Researcher: The site on this DUF4160 domain-containing protein from an unclassified Prevotella mixes greasy strand and helix side chains with charged ones. How can an antibody Fv cover the first kind while satisfying the second?

The target: MPTLFIIFGFRFMFYSNDHTPIHIHVIKDGCEAKYNVEPVELVFNHGFKRHDLSLIESIVLENKEIIIERWHSYFNK

The starting Fv: VH: QVQLLQSGAELVRPGASVTLSCKASGYTFTLQLIHWVKQTPVRGLDWIGAFLLSVGADASNQKVKGRAILTADKSSSTAYMELRSLTSEDSAVYYCTRQIGDIGLDVWGTGTTVTVSS VL: DVLMTQTPLSLPVSLGGQASISCRSSQSLVDSDGNNYLEWYLQKPGQSPKLLIYKASNRFSGVPDRFSGSGSGTDFTLKISRVETEDLGVYYCFQVFHSPATFGGGTKLEIK

Computed backbone of the complex, before any changes:
Amino acid sequence: MPTLFIIFGFRFMFYSNDHTPIHIHVIKDGCEAKYNVEPVELVFNHGFKRHDLSLIESIVLENKEIIIERWHSYFNK
Amino acid sequence: QVQLLQSGAELVRPGASVTLSCKASGYTFTLQLIHWVKQTPVRGLDWIGAFLLSVGADASNQKVKGRAILTADKSSSTAYMELRSLTSEDSAVYYCTRQIGDIGLDVWGTGTTVTVSS
Amino acid sequence: DVLMTQTPLSLPVSLGGQASISCRSSQSLVDSDGNNYLEWYLQKPGQSPKLLIYKASNRFSGVPDRFSGSGSGTDFTLKISRVETEDLGVYYCFQVFHSPATFGGGTKLEIK
């Protein structure tokens, strides 16, 4: 459940679930999206508009390596 | 050793524009937001907006929407804020500051004083 | 926008005394991980602001232990024990958890 970063009100976080593939949740204003990270792929979107989802995806893509590093650190893998 | 070096004081006329710069040095690029903060004696600190260097995206306070243009040059590690259509209410000290991850604004620039002379 | 309300506006204190500053947010700053994303800053006269406390209660590197933060949800407190002259200035609370990010109005700590 740790929050990795907060960018423009988007919260990028892991839930307690440690299964693969590596994934990240993004929450803002009652909206939620989930991305796999290897490769970066949208799993679901609840409420985010196209523009916001595009921004979220860009952030995940550009920061893929730190997200993966933080995943292994948090889940001891 | 991490620093944000801000451009010097500005004296400008009402209706003009000004561009403030904020050069980052001494750190390895990761997920970093560069924030811009306005300070006046009356209102204290006011958040203006932020720019995410890794993606080239920005968000700004609705009060300055359309007047504050946030940009950066990644190759020179320099963030910019252009303020347009200046009034005396824009006279202030402007800070740039950085955010890494979910930790606060850990590095601040020295501030740029903007004086709008009527 | 999240309104950040600080009290008091001005806080006179004796050297060596104790100070307590309140910050209330109009919306909760607690995340599902249990952390409260509330920060405290000090701006000394003629200087840039400096980070003191992050996540409501964590002292930033180099901050003396006479500074302590507490609170949760919408109500937060900064306490300063054994106030020294280097502690004088304006204290701000800040949140980036909601967009747009917002500062409190500030509390000026000054000598009686």

Modeller: Every structure and outcome here comes from prediction, with no binding measured. Numbering is sequential along each chain. HC and LC mark the antibody's heavy and light chain residues, and unmarked residues are the target's.

Researcher: What does HC G101→E do in CDR-H3?

Modeller: Predicted binding is essentially unchanged. The glycine only grazes L4, F5 and I6, while glutamate forms a salt bridge with R70. An exposed ion pair may barely repay the cost of shedding water. The starting design remains the parent sequence, the best so far.

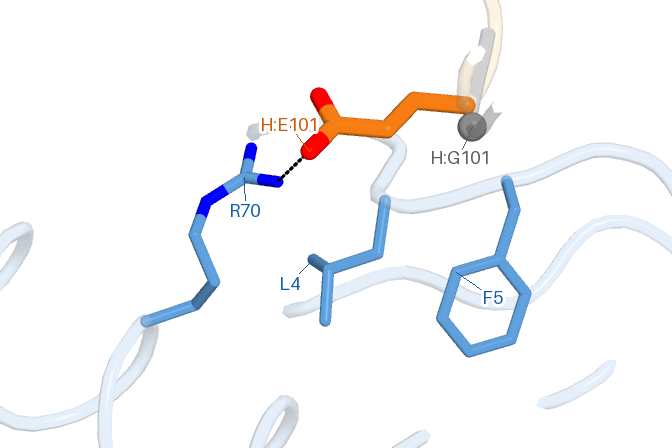
HC G101→E near L4, F5 and R70, with the old side chain gray, the new one orange and target residues blue. Here and below, any dashes link polar atoms that lie close in one sampled model; the text counts only contacts that most of the models share.

Researcher: And HC L52→P with LC S99→D?

Modeller: Predicted binding is weaker. The CDR-H2 leucine covers I7, F8 and I59, but proline meets N63 and I66 in a shifted pose. The CDR-L3 aspartate rests against F8, while HC L33 loses that ring. Leaving the hydrophobic patch may be the cost, though either edit could be responsible.

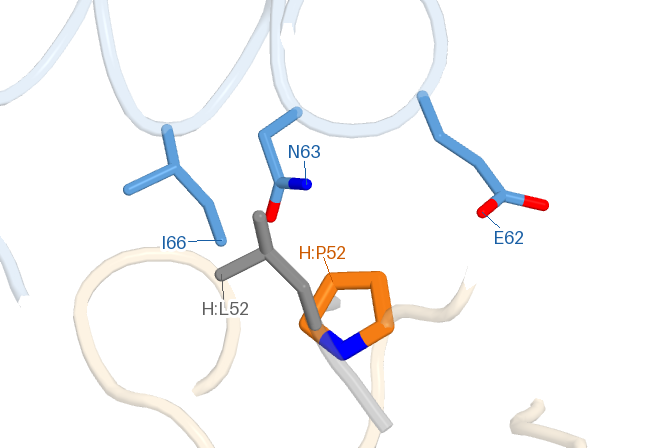
HC L52→P with E62, N63 and I66, the old binder overlaid on the new pose.

Researcher: What about LC Y37→R in CDR-L1?

Modeller: The modelled interface deteriorates sharply, and the antibody cannot be placed reliably. Tyrosine lies against I6, where a flexible, charged side chain is probably a poor substitute for a ring.

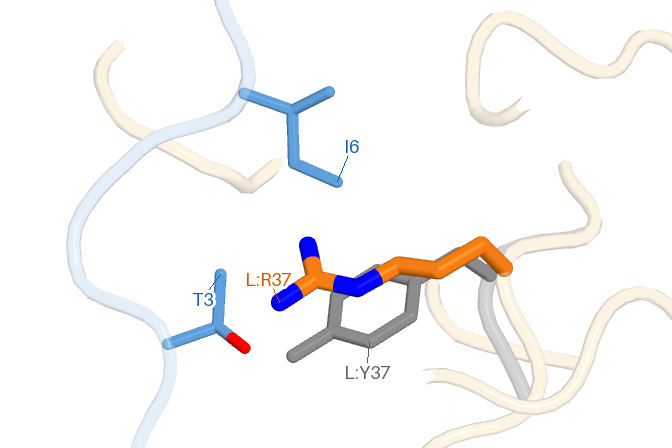
LC Y37→R near T3 and I6, overlaid on the earlier pose.

Researcher: Suppose HC L31→I accompanies HC G101→E?

Modeller: The predicted effect is positive, and both edits enter the parent sequence. In CDR-H1, isoleucine keeps leucine's contacts with F5, I7 and N63, and the glutamate again pairs with R70. Backbone hydrogen bonds appear from HC F29 to R70 and HC D102 to L4, plus a salt bridge between HC K74 and E62. Since glutamate alone was neutral, isoleucine seems to matter, by itself or through the combination.

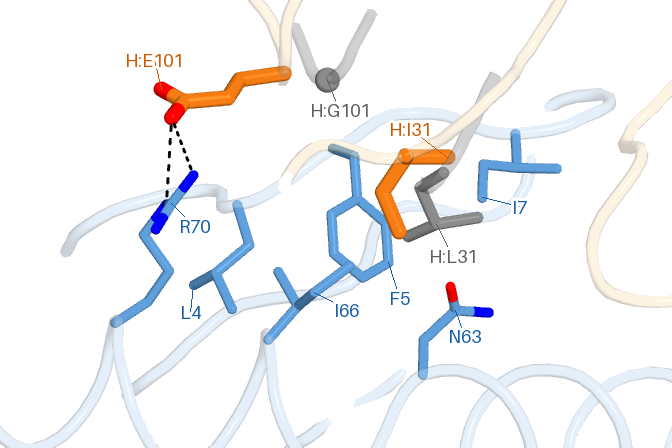
HC L31→I and HC G101→E among F5, I7, N63 and R70.

Researcher: How do HC A57→R and LC Y37→W fare?

Modeller: This is expected to be a weaker binder. Arginine reaches from CDR-H2 to L55 and hydrogen-bonds to the target's S54. Tryptophan retains I6 and touches T3, but lacks the hydrogen bond tyrosine makes to T3 in this parent sequence. Polar links to R70, N63 and E62 also disappear, so the added bulk may unsettle the fit.

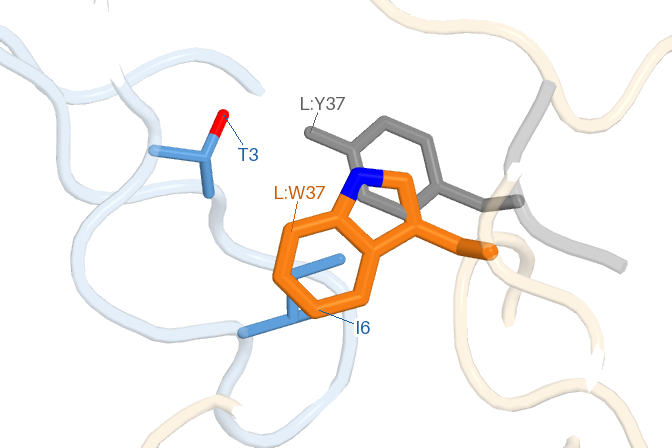
LC Y37→W beside T3 and I6.

Researcher: Take HC L105→G with LC S99→N.

Modeller: The modelled interface improves, and both are carried forward. Asparagine settles against F8, which serine only brushed, while HC 105 in CDR-H3 has no stable target contact either way. HC F29 gains E65 and I66, and HC E101 gains F5, although the links from HC K74 to E62 and HC D102 to L4 go. Glycine might let the loop relax, but the edits' contributions cannot be separated.

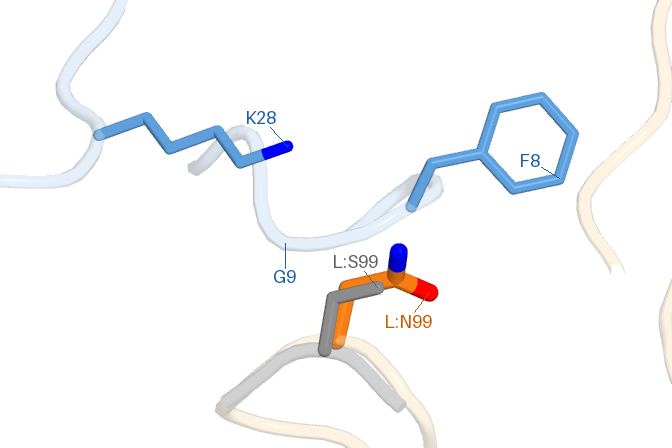
LC S99→N near F8, G9 and K28.

Researcher: What comes of LC V96→F in CDR-L3?

Modeller: Predicted binding is stronger, so it joins the parent sequence. Valine hardly reaches I6, whereas phenylalanine sits against it as HC D102 loses that contact. A nonpolar ring plausibly covers isoleucine better than aspartate does.

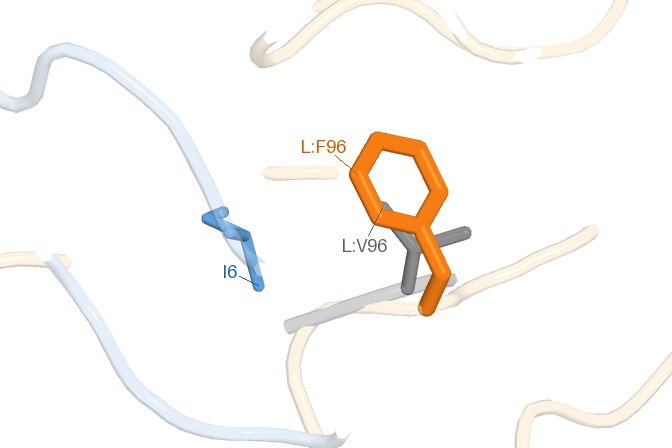
LC V96→F beside I6.

Researcher: And LC F96→S at the same position?

Modeller: The predicted effect is strongly negative. Serine scarcely contacts I6, HC I31 loses N63 and I66, and HC L33 loses I7. A salt bridge gained between LC D31 and R11 does not compensate. Together, valine, phenylalanine and serine suggest that this position needs nonpolar reach.

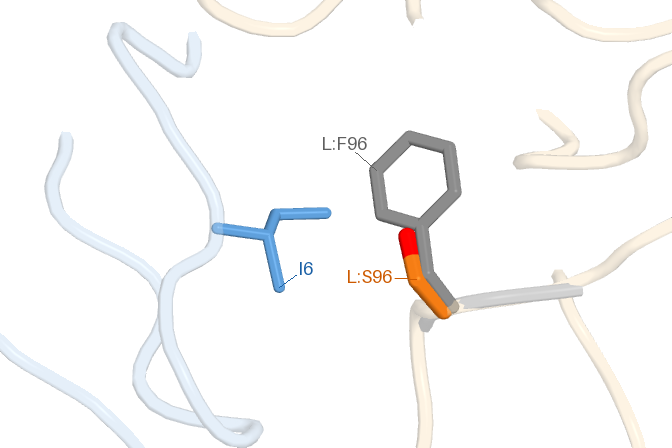
LC F96→S beside I6.

Researcher: What happens with HC S54→R and LC N99→V?

Modeller: Predicted binding is weaker. In CDR-H2, arginine preserves serine's hydrogen bond to N63 and adds one to the E62 backbone, and valine still contacts F8. These contacts do not explain the decline.

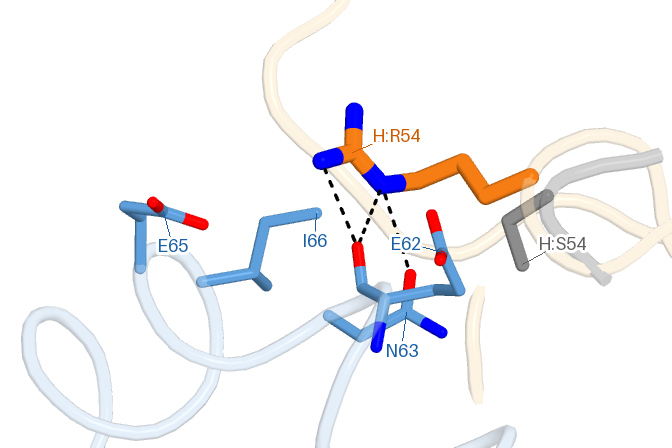
HC S54→R near E62, N63, E65 and I66.

Researcher: How about HC L52→W?

Modeller: A much weaker binder is expected. Tryptophan keeps I7 and I59 but gives up F8 and extends toward E62 and N63, while HC S54 loses its hydrogen bond to N63. The large ring probably cannot fit where leucine nestles between strand and helix.

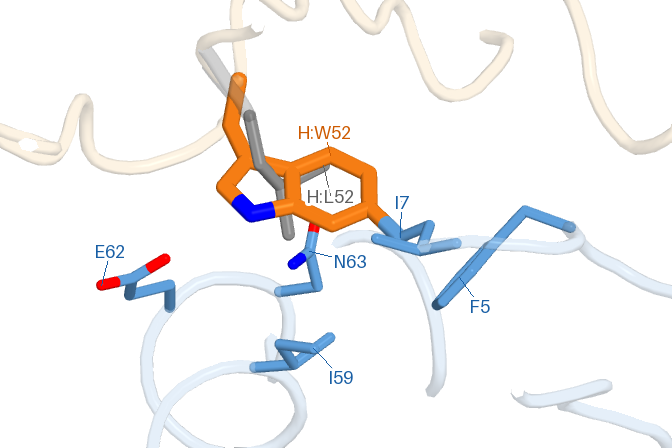
HC L52→W with I7, I59, E62 and N63, the old binder overlaid on the new pose.

Researcher: Consider HC S54→N with LC N99→F.

Modeller: The modelled interface deteriorates markedly. Asparagine forfeits serine's bond to N63 and finds no lasting partner. Phenylalanine still meets F8, but HC E101 leaves F5. Either the missing bond or crowding by the ring could contribute.

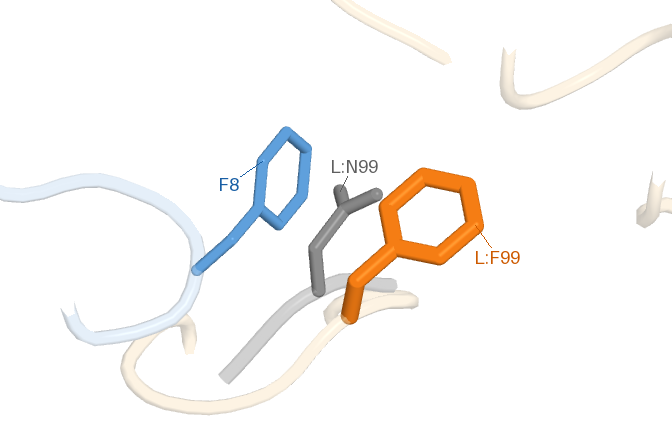
LC N99→F beside F8, the old binder overlaid on the new pose.

Researcher: What follows from HC L33→K and LC S32→T?

Modeller: Predicted binding is far weaker, with no dependable pose. The CDR-H1 leucine covers I7 and F8, while the CDR-L1 serine only skims M1, R11 and M13. Putting a charge against the hydrophobic pair is the likelier cause, though it is not isolated.

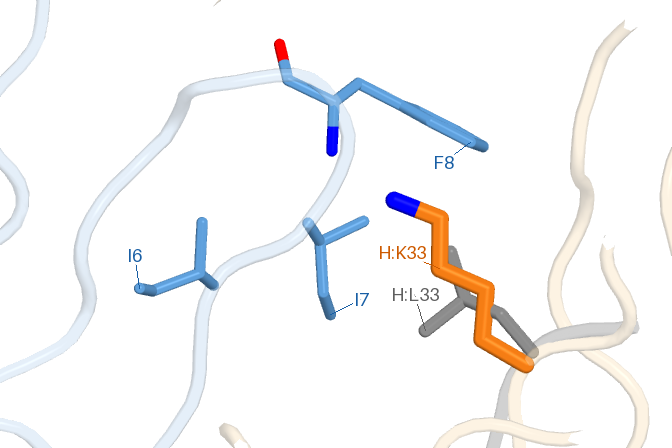
HC L33→K near I6, I7 and F8, overlaid on the earlier pose.

Researcher: And HC L52→P with LC F97→Y?

Modeller: The predicted effect is heavily negative, and the pose changes. Proline touches I59 and E62, abandoning I7 and F8. In CDR-L3, tyrosine trades phenylalanine's I6 and R11 contacts for G9, including a backbone hydrogen bond. Every replacement of HC L52 so far loses F8, which suggests that contact matters.

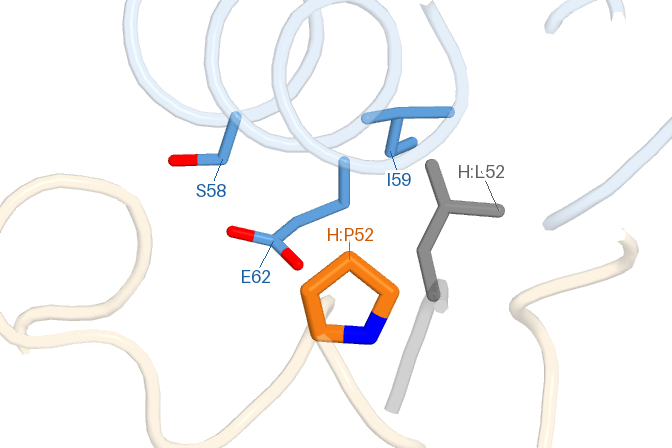
HC L52→P with S58, I59 and E62, the old binder overlaid on the new pose.

Researcher: What do HC I31→V and HC E101→I give?

Modeller: This pair is expected to make a weaker binder. Valine keeps F5, N63 and I66 with a smaller surface. Isoleucine at HC 101 touches F5 and R70 but cannot form the salt bridge. Looser packing, the missing charge or both may be responsible.

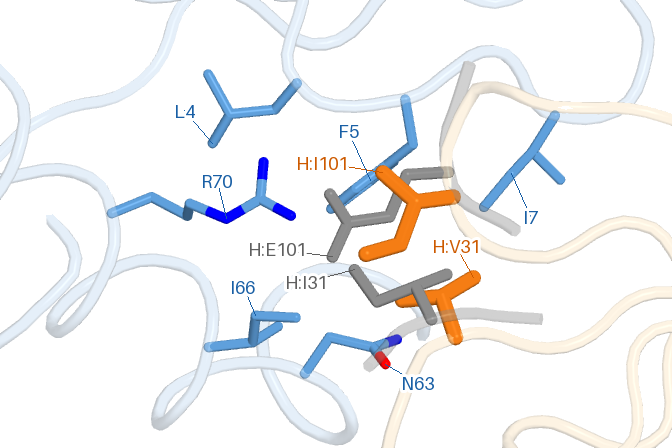
HC I31→V and HC E101→I among F5, N63, I66 and R70.

Researcher: What about HC T30→L with HC D58→R?

Modeller: The modelled interface deteriorates severely, leaving the pose uncertain. The CDR-H1 threonine lies at the fringe of I66 and R70, and the CDR-H2 aspartate at the fringe of F8. Such light contacts do not account for the loss, though added bulk or reversed charge might disturb the loops.

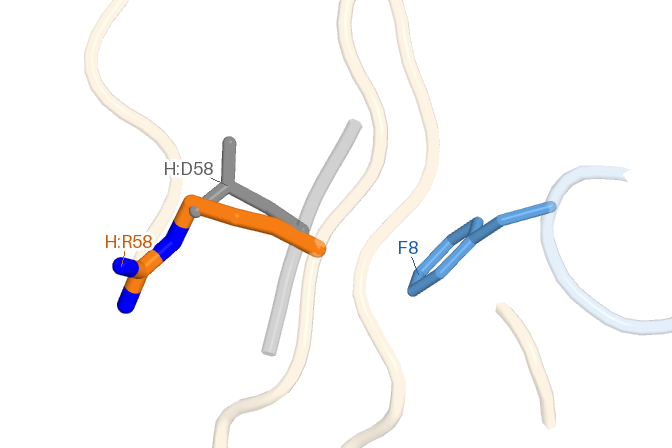
HC D58→R near F8, overlaid on the earlier pose.

Researcher: How does LC Y37→F compare?

Modeller: The predicted effect is about neutral, and tyrosine stays. Phenylalanine keeps I6 and also touches T3. Set beside the arginine result, this suggests that the ring matters and the hydroxyl is dispensable.

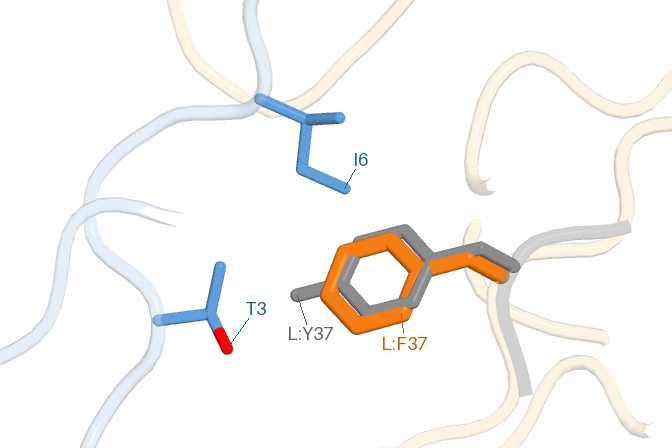
LC Y37→F beside T3 and I6.

Researcher: And HC A59→I with LC D33→L?

Modeller: Predicted binding is much weaker. In CDR-L1, leucine gives up aspartate's hydrogen bond to the M1 backbone and moves to R11. In CDR-H2, isoleucine contacts F8 as alanine did, but that ring now meets HC W47 and HC A50 and leaves HC L33 and HC L52. Crowding at F8 or the lost polar anchor could explain it.

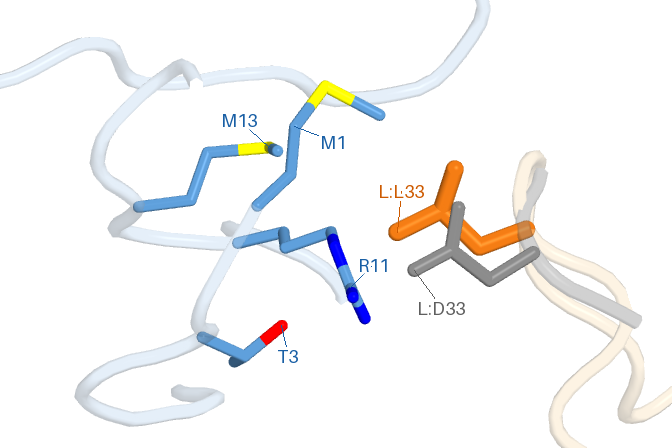
LC D33→L with M1, T3, R11 and M13, the old binder overlaid on the new pose.

Researcher: Which design comes out best, and what does this target want?

Modeller: The best carries HC L31→I, HC G101→E, HC L105→G, LC V96→F and LC S99→N. It is expected to be a much stronger binder than the start, and its interface is modelled with confidence.

Its sequence: VH: QVQLLQSGAELVRPGASVTLSCKASGYTFTIQLIHWVKQTPVRGLDWIGAFLLSVGADASNQKVKGRAILTADKSSSTAYMELRSLTSEDSAVYYCTRQIEDIGGDVWGTGTTVTVSS VL: DVLMTQTPLSLPVSLGGQASISCRSSQSLVDSDGNNYLEWYLQKPGQSPKLLIYKASNRFSGVPDRFSGSGSGTDFTLKISRVETEDLGVYYCFQFFHNPATFGGGTKLEIK

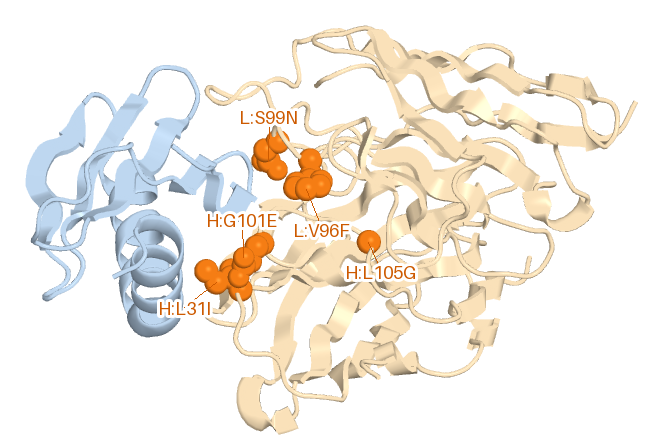
The whole final complex, with the target pale blue, the binder pale orange and side chains that differ from the start as orange spheres.

Modeller: The predictions favor closely fitted nonpolar cover for the stretch from F5 to F8. That means rings at LC 37, LC 96 and LC 97 around I6, leucines at HC 33 and HC 52 over I7 and F8, and isoleucine at HC 31 between F5 and the helix. HC A59 and LC N99 flank F8 with modest side chains, while HC F29 and HC V55 lie along the helical surface.

Around that core, the favored design pairs HC S54 with N63, HC E101 with R70, HC Q99 with the I6 backbone, LC D31 with T3 and LC D33 with the M1 backbone, though an extra polar bond alone need not help. The predictions argue against charge at LC 37 or a small polar residue at LC 96, against tryptophan at HC 52 and, less certainly because those edits came in pairs, against proline at HC 52, charge at HC 33 and extra bulk around F8.